Q: The target is a cell surface protein from Paenibacillus terrae, possibly one domain of it: MVTIAALTILSLHSSLLFPLQASAATTSLLSWDLVDSTKHLEWGGNTAYQTSFNNGVNTWENYKFGIIRPDYASTIEDVTLSDYYATNNTAALTYPSGRITFNRYQMDQYSSAEKQNVATHELGHALGLDHNTRNDLMYAYVTSITKLSANDKASYDLAYKRY

The starting design is an 85-residue minibinder: QSKRYVGMPSSEGLIDPEEFRRVQRDFLESARAAGLLSADDIVDVLLALPPDDAAVFLEVTREYARDNGLDDLFAAVLAELEARQ

Predicted starting complex, target first:
Amino acid sequence: MVTIAALTILSLHSSLLFPLQASAATTSLLSWDLVDSTKHLEWGGNTAYQTSFNNGVNTWENYKFGIIRPDYASTIEDVTLSDYYATNNTAALTYPSGRITFNRYQMDQYSSAEKQNVATHELGHALGLDHNTRNDLMYAYVTSITKLSANDKASYDLAYKRY
Amino acid sequence: QSKRYVGMPSSEGLIDPEEFRRVQRDFLESARAAGLLSADDIVDVLLALPPDDAAVFLEVTREYARDNGLDDLFAAVLAELEARQ
Repeated sequence: MVTIAALTILSLHSSLLFPLQASAATTSLLSWDLVDSTKHLEWGGNTAYQTSFNNGVNTWENYKFGIIRPDYASTIEDVTLSDYYATNNTAALTYPSGRITFNRYQMDQYSSAEKQNVATHELGHALGLDHNTRNDLMYAYVTSITKLSANDKASYDLAYKRY
Repeated sequence: QSKRYVGMPSSEGLIDPEEFRRVQRDFLESARAAGLLSADDIVDVLLALPPDDAAVFLEVTREYARDNGLDDLFAAVLAELEARQ
């Protein structure tokens, strides 16, 4: 009668549980936003760049739903859209008093991606985001970027907590 | 025009002081073209900016007003700032 002793090998593999090193997001906020007391950004007015603006709204709404919406005819909107014409290097402005205005001189020279970049960027200001790095929608200059970066998302997460 | 600026006249993301002043002057020119260059509009921007940026913006506004024959506007800006304190 042969008794076979089973050899038990205990192996600890802690190496398979290496945490992913998360990149720290760089956040940048304004001291203000245009979001109302119901946590909505309601827009009205008129622009030649409505399609680019609607795409900008969708870009933010795909990340946080139910914030940005068109105003109803009987209420005062949080931000009013308009256009202007000036032969300078500014593509658009967002005012703390509730205006987004697009420079036709600049915008009419832009690709569809650049128009959307500008519109999405100005909505970012209305949401309370300040300028950030060159790879972000909130970069201080016009690019062809149309997607939220990790920095844009992290900034918006902080702004949202303040509404 | 290789660099095309977007947004508020703040120093965030701008490292060149002359570019910062040019951006603020372009802001005032754009505001005038948009019909948004009242004393209330300018004061709203001043109060929304960080203190150091607001100080520069006030100086640029004074220079812009002088250069464009808008001295009454700048006087109104100062009066409105005082009234809101």

How does it sit?

A: The binder's N-terminal loop runs along the target, with Arg4 through Gly7 making backbone hydrogen bonds and Val6 resting against target Val118 and His121. Its first helix lies across target Tyr84, Asn88, Leu93 and Tyr95, and its second reaches target Trp32 and Pro96. All structures and binding effects here are computed estimates, with no experimental test behind them.

Q: What happens with Arg4→His, Tyr5→Lys and Ala31→Ile together?

A: Predicted affinity falls sharply. Binder Arg4 forms a salt bridge with target Glu114 and a backbone bond with Val142; histidine instead rests on target Asn89. Lys5 keeps only target Tyr141 from the tyrosine's broad footprint, and binder Val6 loses packing too. Ile31, like alanine, only grazes the target. Disruption of the loop is the likely cause, though no mutation is isolated.

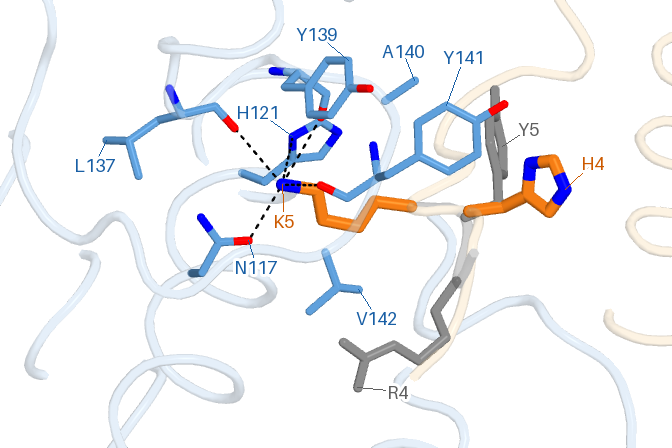
Tyr5→Lys and Arg4→His near target His121, Tyr141 and Val142, with old side chains gray, new ones orange and target residues blue. Only one of the repeated predictions is pictured each time, with dashes for its possible hydrogen bonds; the discussion ignores those that don't recur across predictions.

Q: And Ile15→Ala, in the binder's loop?

A: Predicted affinity is higher, and this variant becomes the template. Neither side chain has a lasting contact with the target, so the contacts leave the gain unexplained.

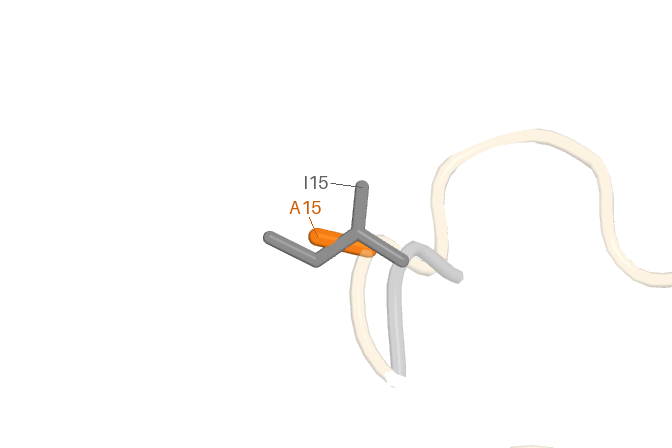
Ile15→Ala, with no target residue close enough to draw.

Q: How does Val45→Thr fare in the second helix?

A: It is strongly disfavored by the calculation. Valine packs against target Tyr95, whereas threonine only brushes Pro96. The two are similar in shape, so a hydroxyl in place of a methyl probably suits this nonpolar patch poorly. Backbone bonds from binder Asp26 and Leu36 also disappear, although binder Asp41 gains a bond to target Ser97.

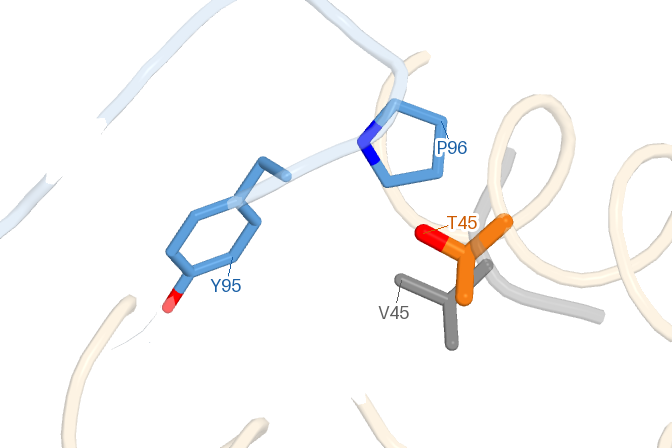
Val45→Thr beside target Tyr95 and Pro96.

Q: What about Asn68→Asp, in the third helix?

A: Predicted affinity is about the same. Neither residue engages the target, so the added charge seems to lie too far away to matter. The template stays.

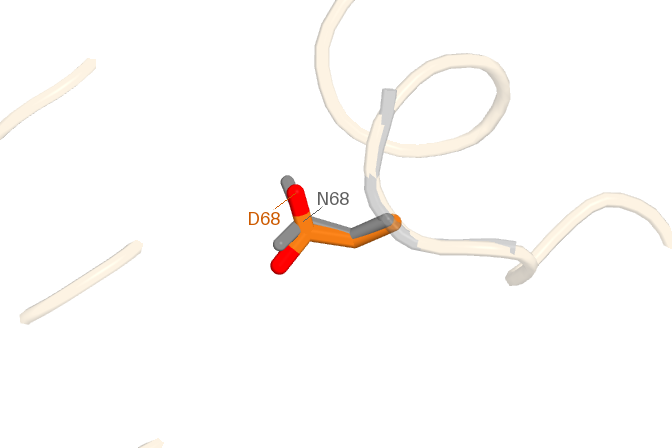
Asn68→Asp, with no target residue near enough to show.

Q: What does Glu12→Ala do?

A: The calculation shows no real preference. Glutamate lies near the like charge of target Asp130 and packs on both it and His131; alanine touches only His131. Relief from repulsion may offset the lost packing.

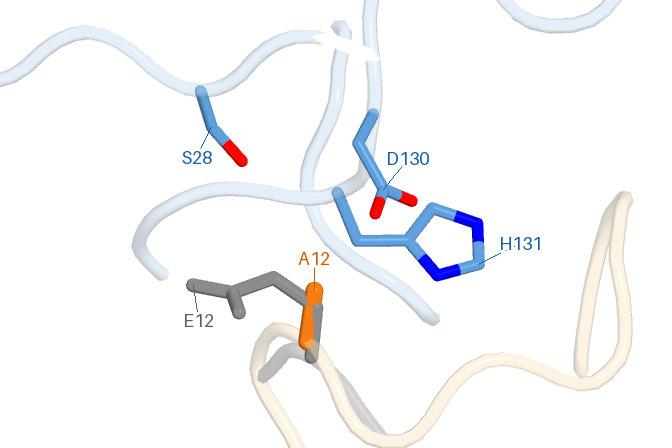
Glu12→Ala near target Asp130 and His131.

Q: Suppose Ala34→Ser, Asp41→Glu and Ala55→Arg come together?

A: The variant is predicted to improve binding, and all three mutations join Ala15 in the template. Binder Asp41 only skims target Tyr95, but glutamate, one methylene longer, hydrogen-bonds to target Ser97 and forms a salt bridge with Arg99. Ser34 rests on target Tyr84 as alanine does, and position 55 stays clear of the interface. Some contacts go, including binder Val45's with target Tyr95. The salt bridge is a plausible source of the gain, but the mutations cannot be credited separately.

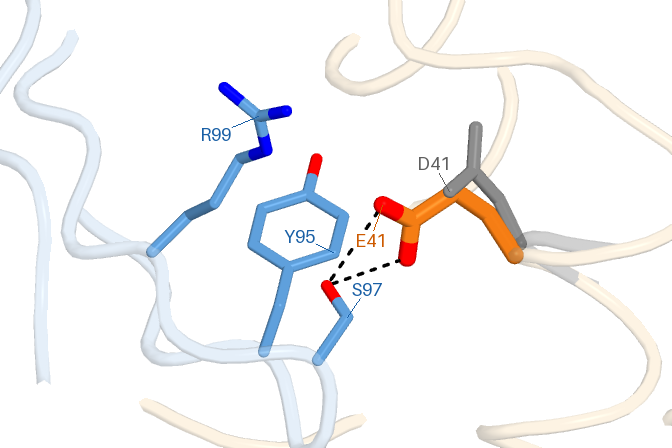
Asp41→Glu with target Tyr95, Ser97 and Arg99.

Q: How about Ser30→Thr, in the first helix?

A: Predicted affinity is much lower. Serine hydrogen-bonds to target Tyr84 and Asn88. Threonine packs against target Tyr84 and Leu93 but loses those bonds, perhaps because branching so near the backbone misdirects its hydroxyl. Binder Asp26's backbone bond to target Asn88 and the Arg4 salt bridge also go.

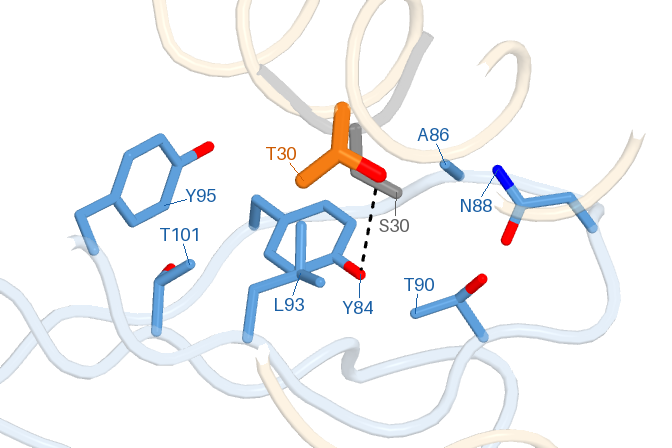
Ser30→Thr among target Tyr84, Asn88 and Leu93.

Q: And Phe27→Leu?

A: Predicted affinity hardly moves. Phenylalanine covers target Leu93 and Tyr95, while leucine keeps only Leu93, and binder Met8 picks up target Pro96. A smaller hydrophobic side chain appears sufficient here, though the template keeps phenylalanine.

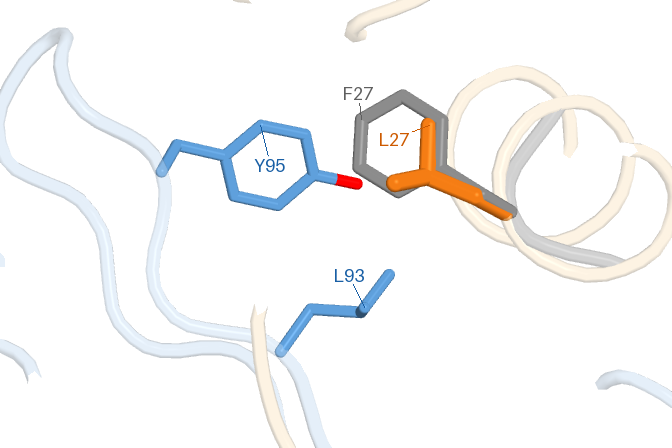
Phe27→Leu beside target Leu93 and Tyr95.

Q: What comes of Tyr5→Arg, Gly7→Ala and Leu14→Phe?

A: They are predicted to impair binding severely, and the binder can no longer be placed reliably. In the template, Tyr5 and Leu14 both lean on target Tyr141, while Gly7 bonds through its backbone to target Ala92 and Glu122. A methyl at position 7 could crowd that close approach, but either of the other mutations could be responsible.

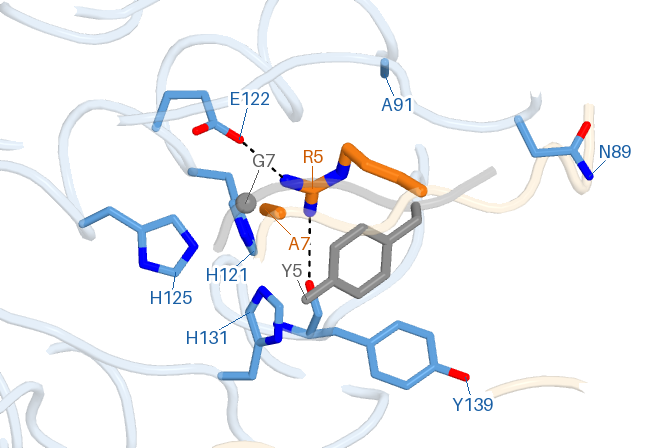
Tyr5→Arg and Gly7→Ala near target Asn89, Ala91, Glu122 and His131.

Q: What is the effect of Asp44→Glu?

A: Predicted affinity is essentially unchanged. Aspartate grazes target Pro96 and Ser97, and glutamate only Pro96, so the extra length finds no partner. Binder Met8 gains a contact with target His125, to no evident benefit.

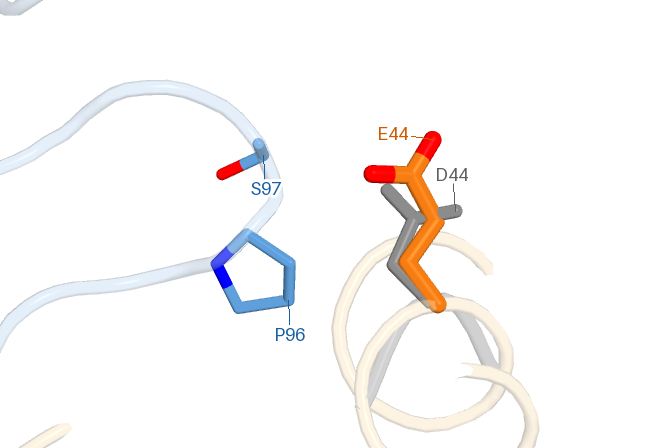
Asp44→Glu near target Pro96 and Ser97.

Q: How do Asp26→Glu, Glu29→Asp and Glu41→Leu do as a set?

A: The calculation disfavors them heavily, and no dependable pose emerges. In the template, Asp26 bonds to target Asn88 and Asn89, Glu29 scarcely reaches Asn88, and Glu41 engages target Ser97 and Arg99. Leucine cannot supply those polar bonds, but this variant alone cannot assign blame.

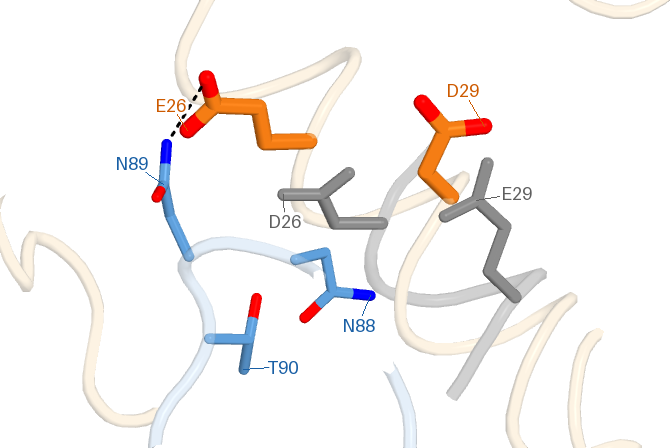
Asp26→Glu and Glu29→Asp by target Asn88, Asn89 and Thr90.

Q: And Asp26→Glu alone?

A: Predicted affinity holds level. Glutamate gives up the backbone bond to target Asn88, but still packs there, keeps the bond to Asn89's backbone and adds bonds to Thr90. This target loop seems to accommodate a carboxylate at either length.

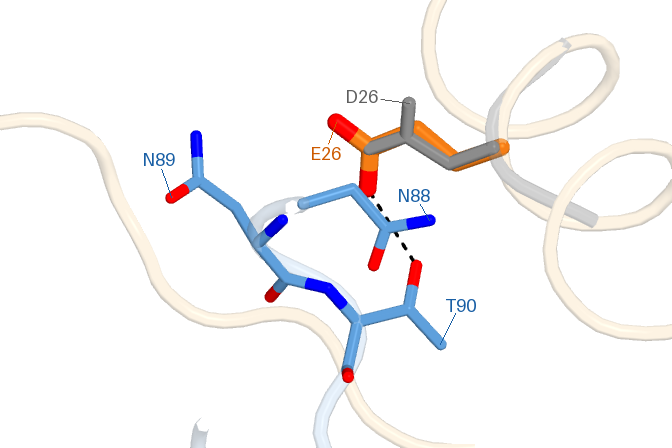
Asp26→Glu against target Asn88, Asn89 and Thr90.

Q: What about Asp44→Ser?

A: It is neither favored nor disfavored by the calculation. Serine, like aspartate, only skims target Pro96 and Ser97, so the charge appears dispensable. Binder Arg4 also trades its salt bridge with target Glu114 for packing on Gln106, suggesting that this bridge is not essential.

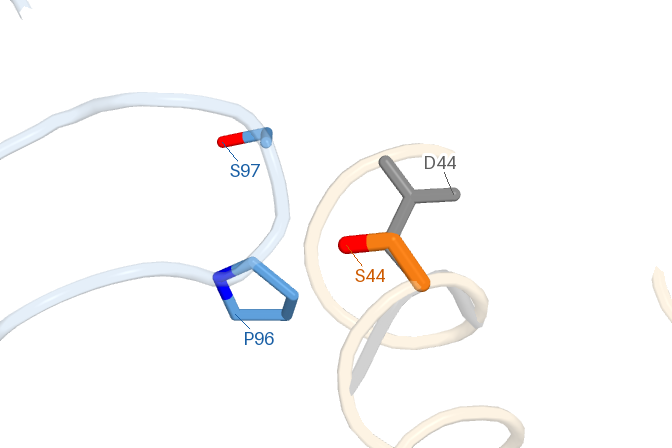
Asp44→Ser beside target Pro96 and Ser97.

Q: How does Glu29→Asp fare by itself?

A: Predicted affinity stays about where it is. Both side chains make only glancing contact with target Asn88, and new bonds from binder Val6 and Ser10 bring no clear gain. With this and Asp26→Glu each tolerated alone, Glu41→Leu becomes the main suspect in their joint variant, although a combined effect remains possible.

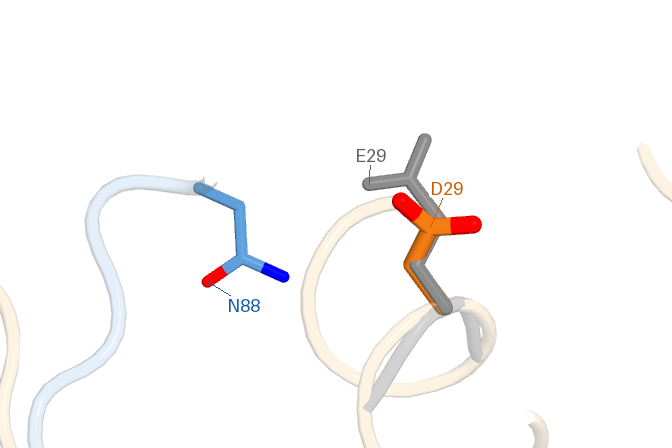
Glu29→Asp near target Asn88.

Q: What does Asp26→Tyr give?

A: Predicted affinity falls steeply, with no trustworthy placement of the binder. Aspartate fits against target Asn88 and accepts a hydrogen bond from Asn89's backbone. A bulky, uncharged ring probably cannot reproduce that arrangement.

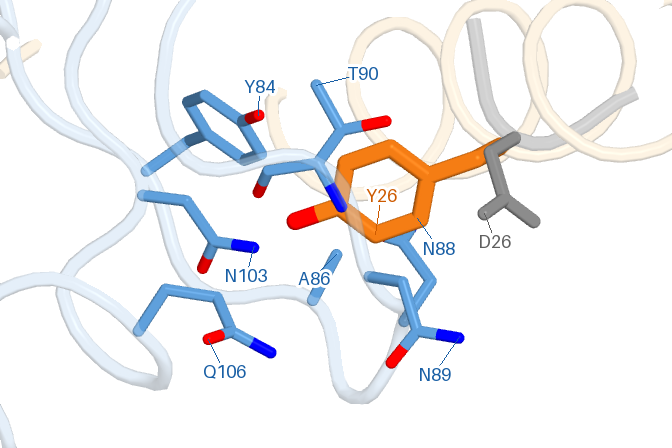
Asp26→Tyr, laid onto the template's pose, near target Tyr84, Asn88, Asn89 and Thr90.

Q: And Asp26→Gly?

A: This is predicted to impair binding greatly, again leaving the pose uncertain. Glycine has no side chain to offer target Asn88 and Asn89, and may also loosen the helix. Bulk alone therefore cannot explain this position: the comparison with glutamate and tyrosine points to a need for the carboxylate.

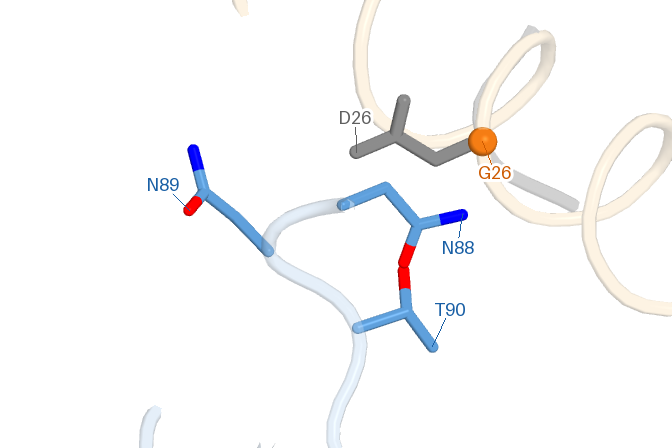
Asp26→Gly, overlaid on the template's pose, by target Asn88, Asn89 and Thr90.

Q: What happens with Tyr5→Asn, Asp26→Asn and Leu36→Arg?

A: Predicted affinity is far lower, and the binder shifts on the target. Asn5 retains only target Tyr141. Asn26 leaves target Asn88 and Asn89 for Ser28, Asp130 and His131, while Arg36 meets target Tyr139 and Tyr141 in place of leucine's Tyr95 and Arg99. Binder Val6 even takes over Gly7's backbone bond to target Ala92. Putting arginine beside target Arg99 could be repulsive, but any of the mutations might drive the shift.

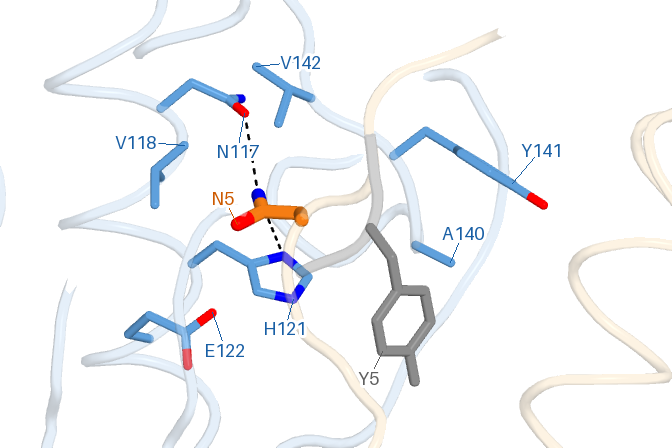
Tyr5→Asn near target His121, Ala140 and Tyr141.

Q: How about Met8→Trp, Glu12→Gly and Ser30→Asn?

A: Predicted affinity is little changed, and the template stays. Trp8 keeps methionine's contacts with target Leu30 and Trp32 and adds Pro96 and His125. Gly12 sheds the charge near target Asp130 while retaining a backbone bond to His131. Asn30, unlike threonine, preserves the hydrogen bonds to target Tyr84 and Asn88, suggesting that these matter more than small size. Gains and losses among the mutations could be canceling.

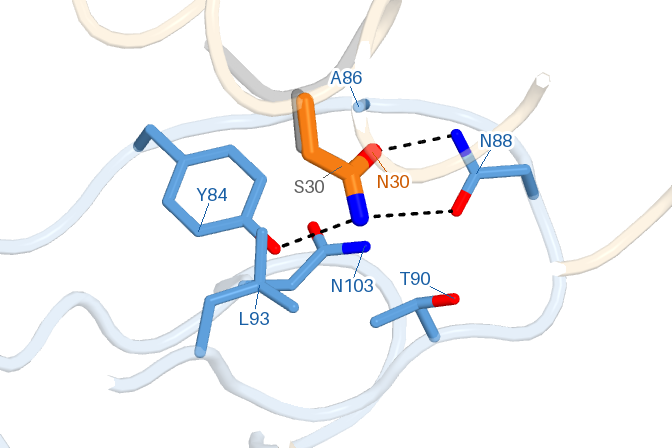
Ser30→Asn among target Tyr84, Asn88, Thr90 and Leu93.

Q: Which design comes out best overall?

A: The template carrying Ile15→Ala, Ala34→Ser, Asp41→Glu and Ala55→Arg. Its predicted affinity is much higher than the starting design's, and its interface is modeled with confidence. Its sequence is: QSKRYVGMPSSEGLADPEEFRRVQRDFLESARASGLLSADEIVDVLLALPPDDARVFLEVTREYARDNGLDDLFAAVLAELEARQ

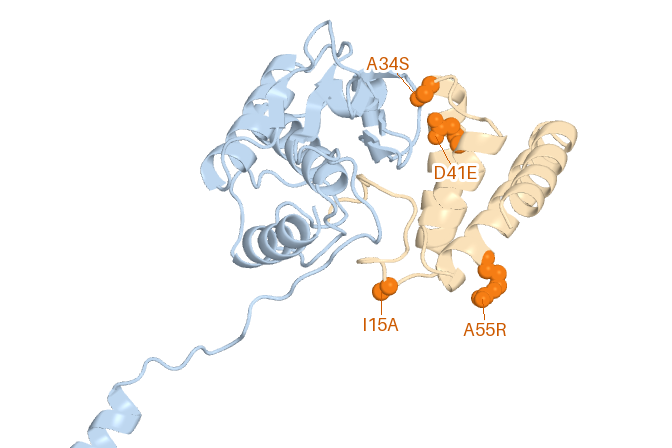
The whole final complex, with the target pale blue, the binder pale orange and side chains that differ from the start as orange spheres.

Q: So what does this target want from a binder?

A: The predictions favor keeping the loop from Arg4 to Gly7, with its backbone bonded to the target, Tyr5 against target His131 and Tyr141, and Val6 against target Val118 and His121. Every variant replacing Tyr5 is strongly disfavored, though each carries other mutations.

In the first helix, they favor a carboxylate at binder position 26 for the target loop around Asn89, and a side chain at 30 that hydrogen-bonds to target Tyr84 and Asn88: serine, or possibly asparagine. Phenylalanine or leucine at 27 covers target Leu93. In the second helix, they favor nonpolar valine at 45 beside target Pro96, and probably glutamate at 41 for target Ser97 and Arg99. Away from the interface, alanine at 15 is preferred to isoleucine, for reasons the contacts do not reveal.

Binder positions 12, 29, 44 and 68 tolerate the mutations tried. The calculation argues against tyrosine or glycine at 26, threonine at 30 or 45 and, less certainly, leucine at 41.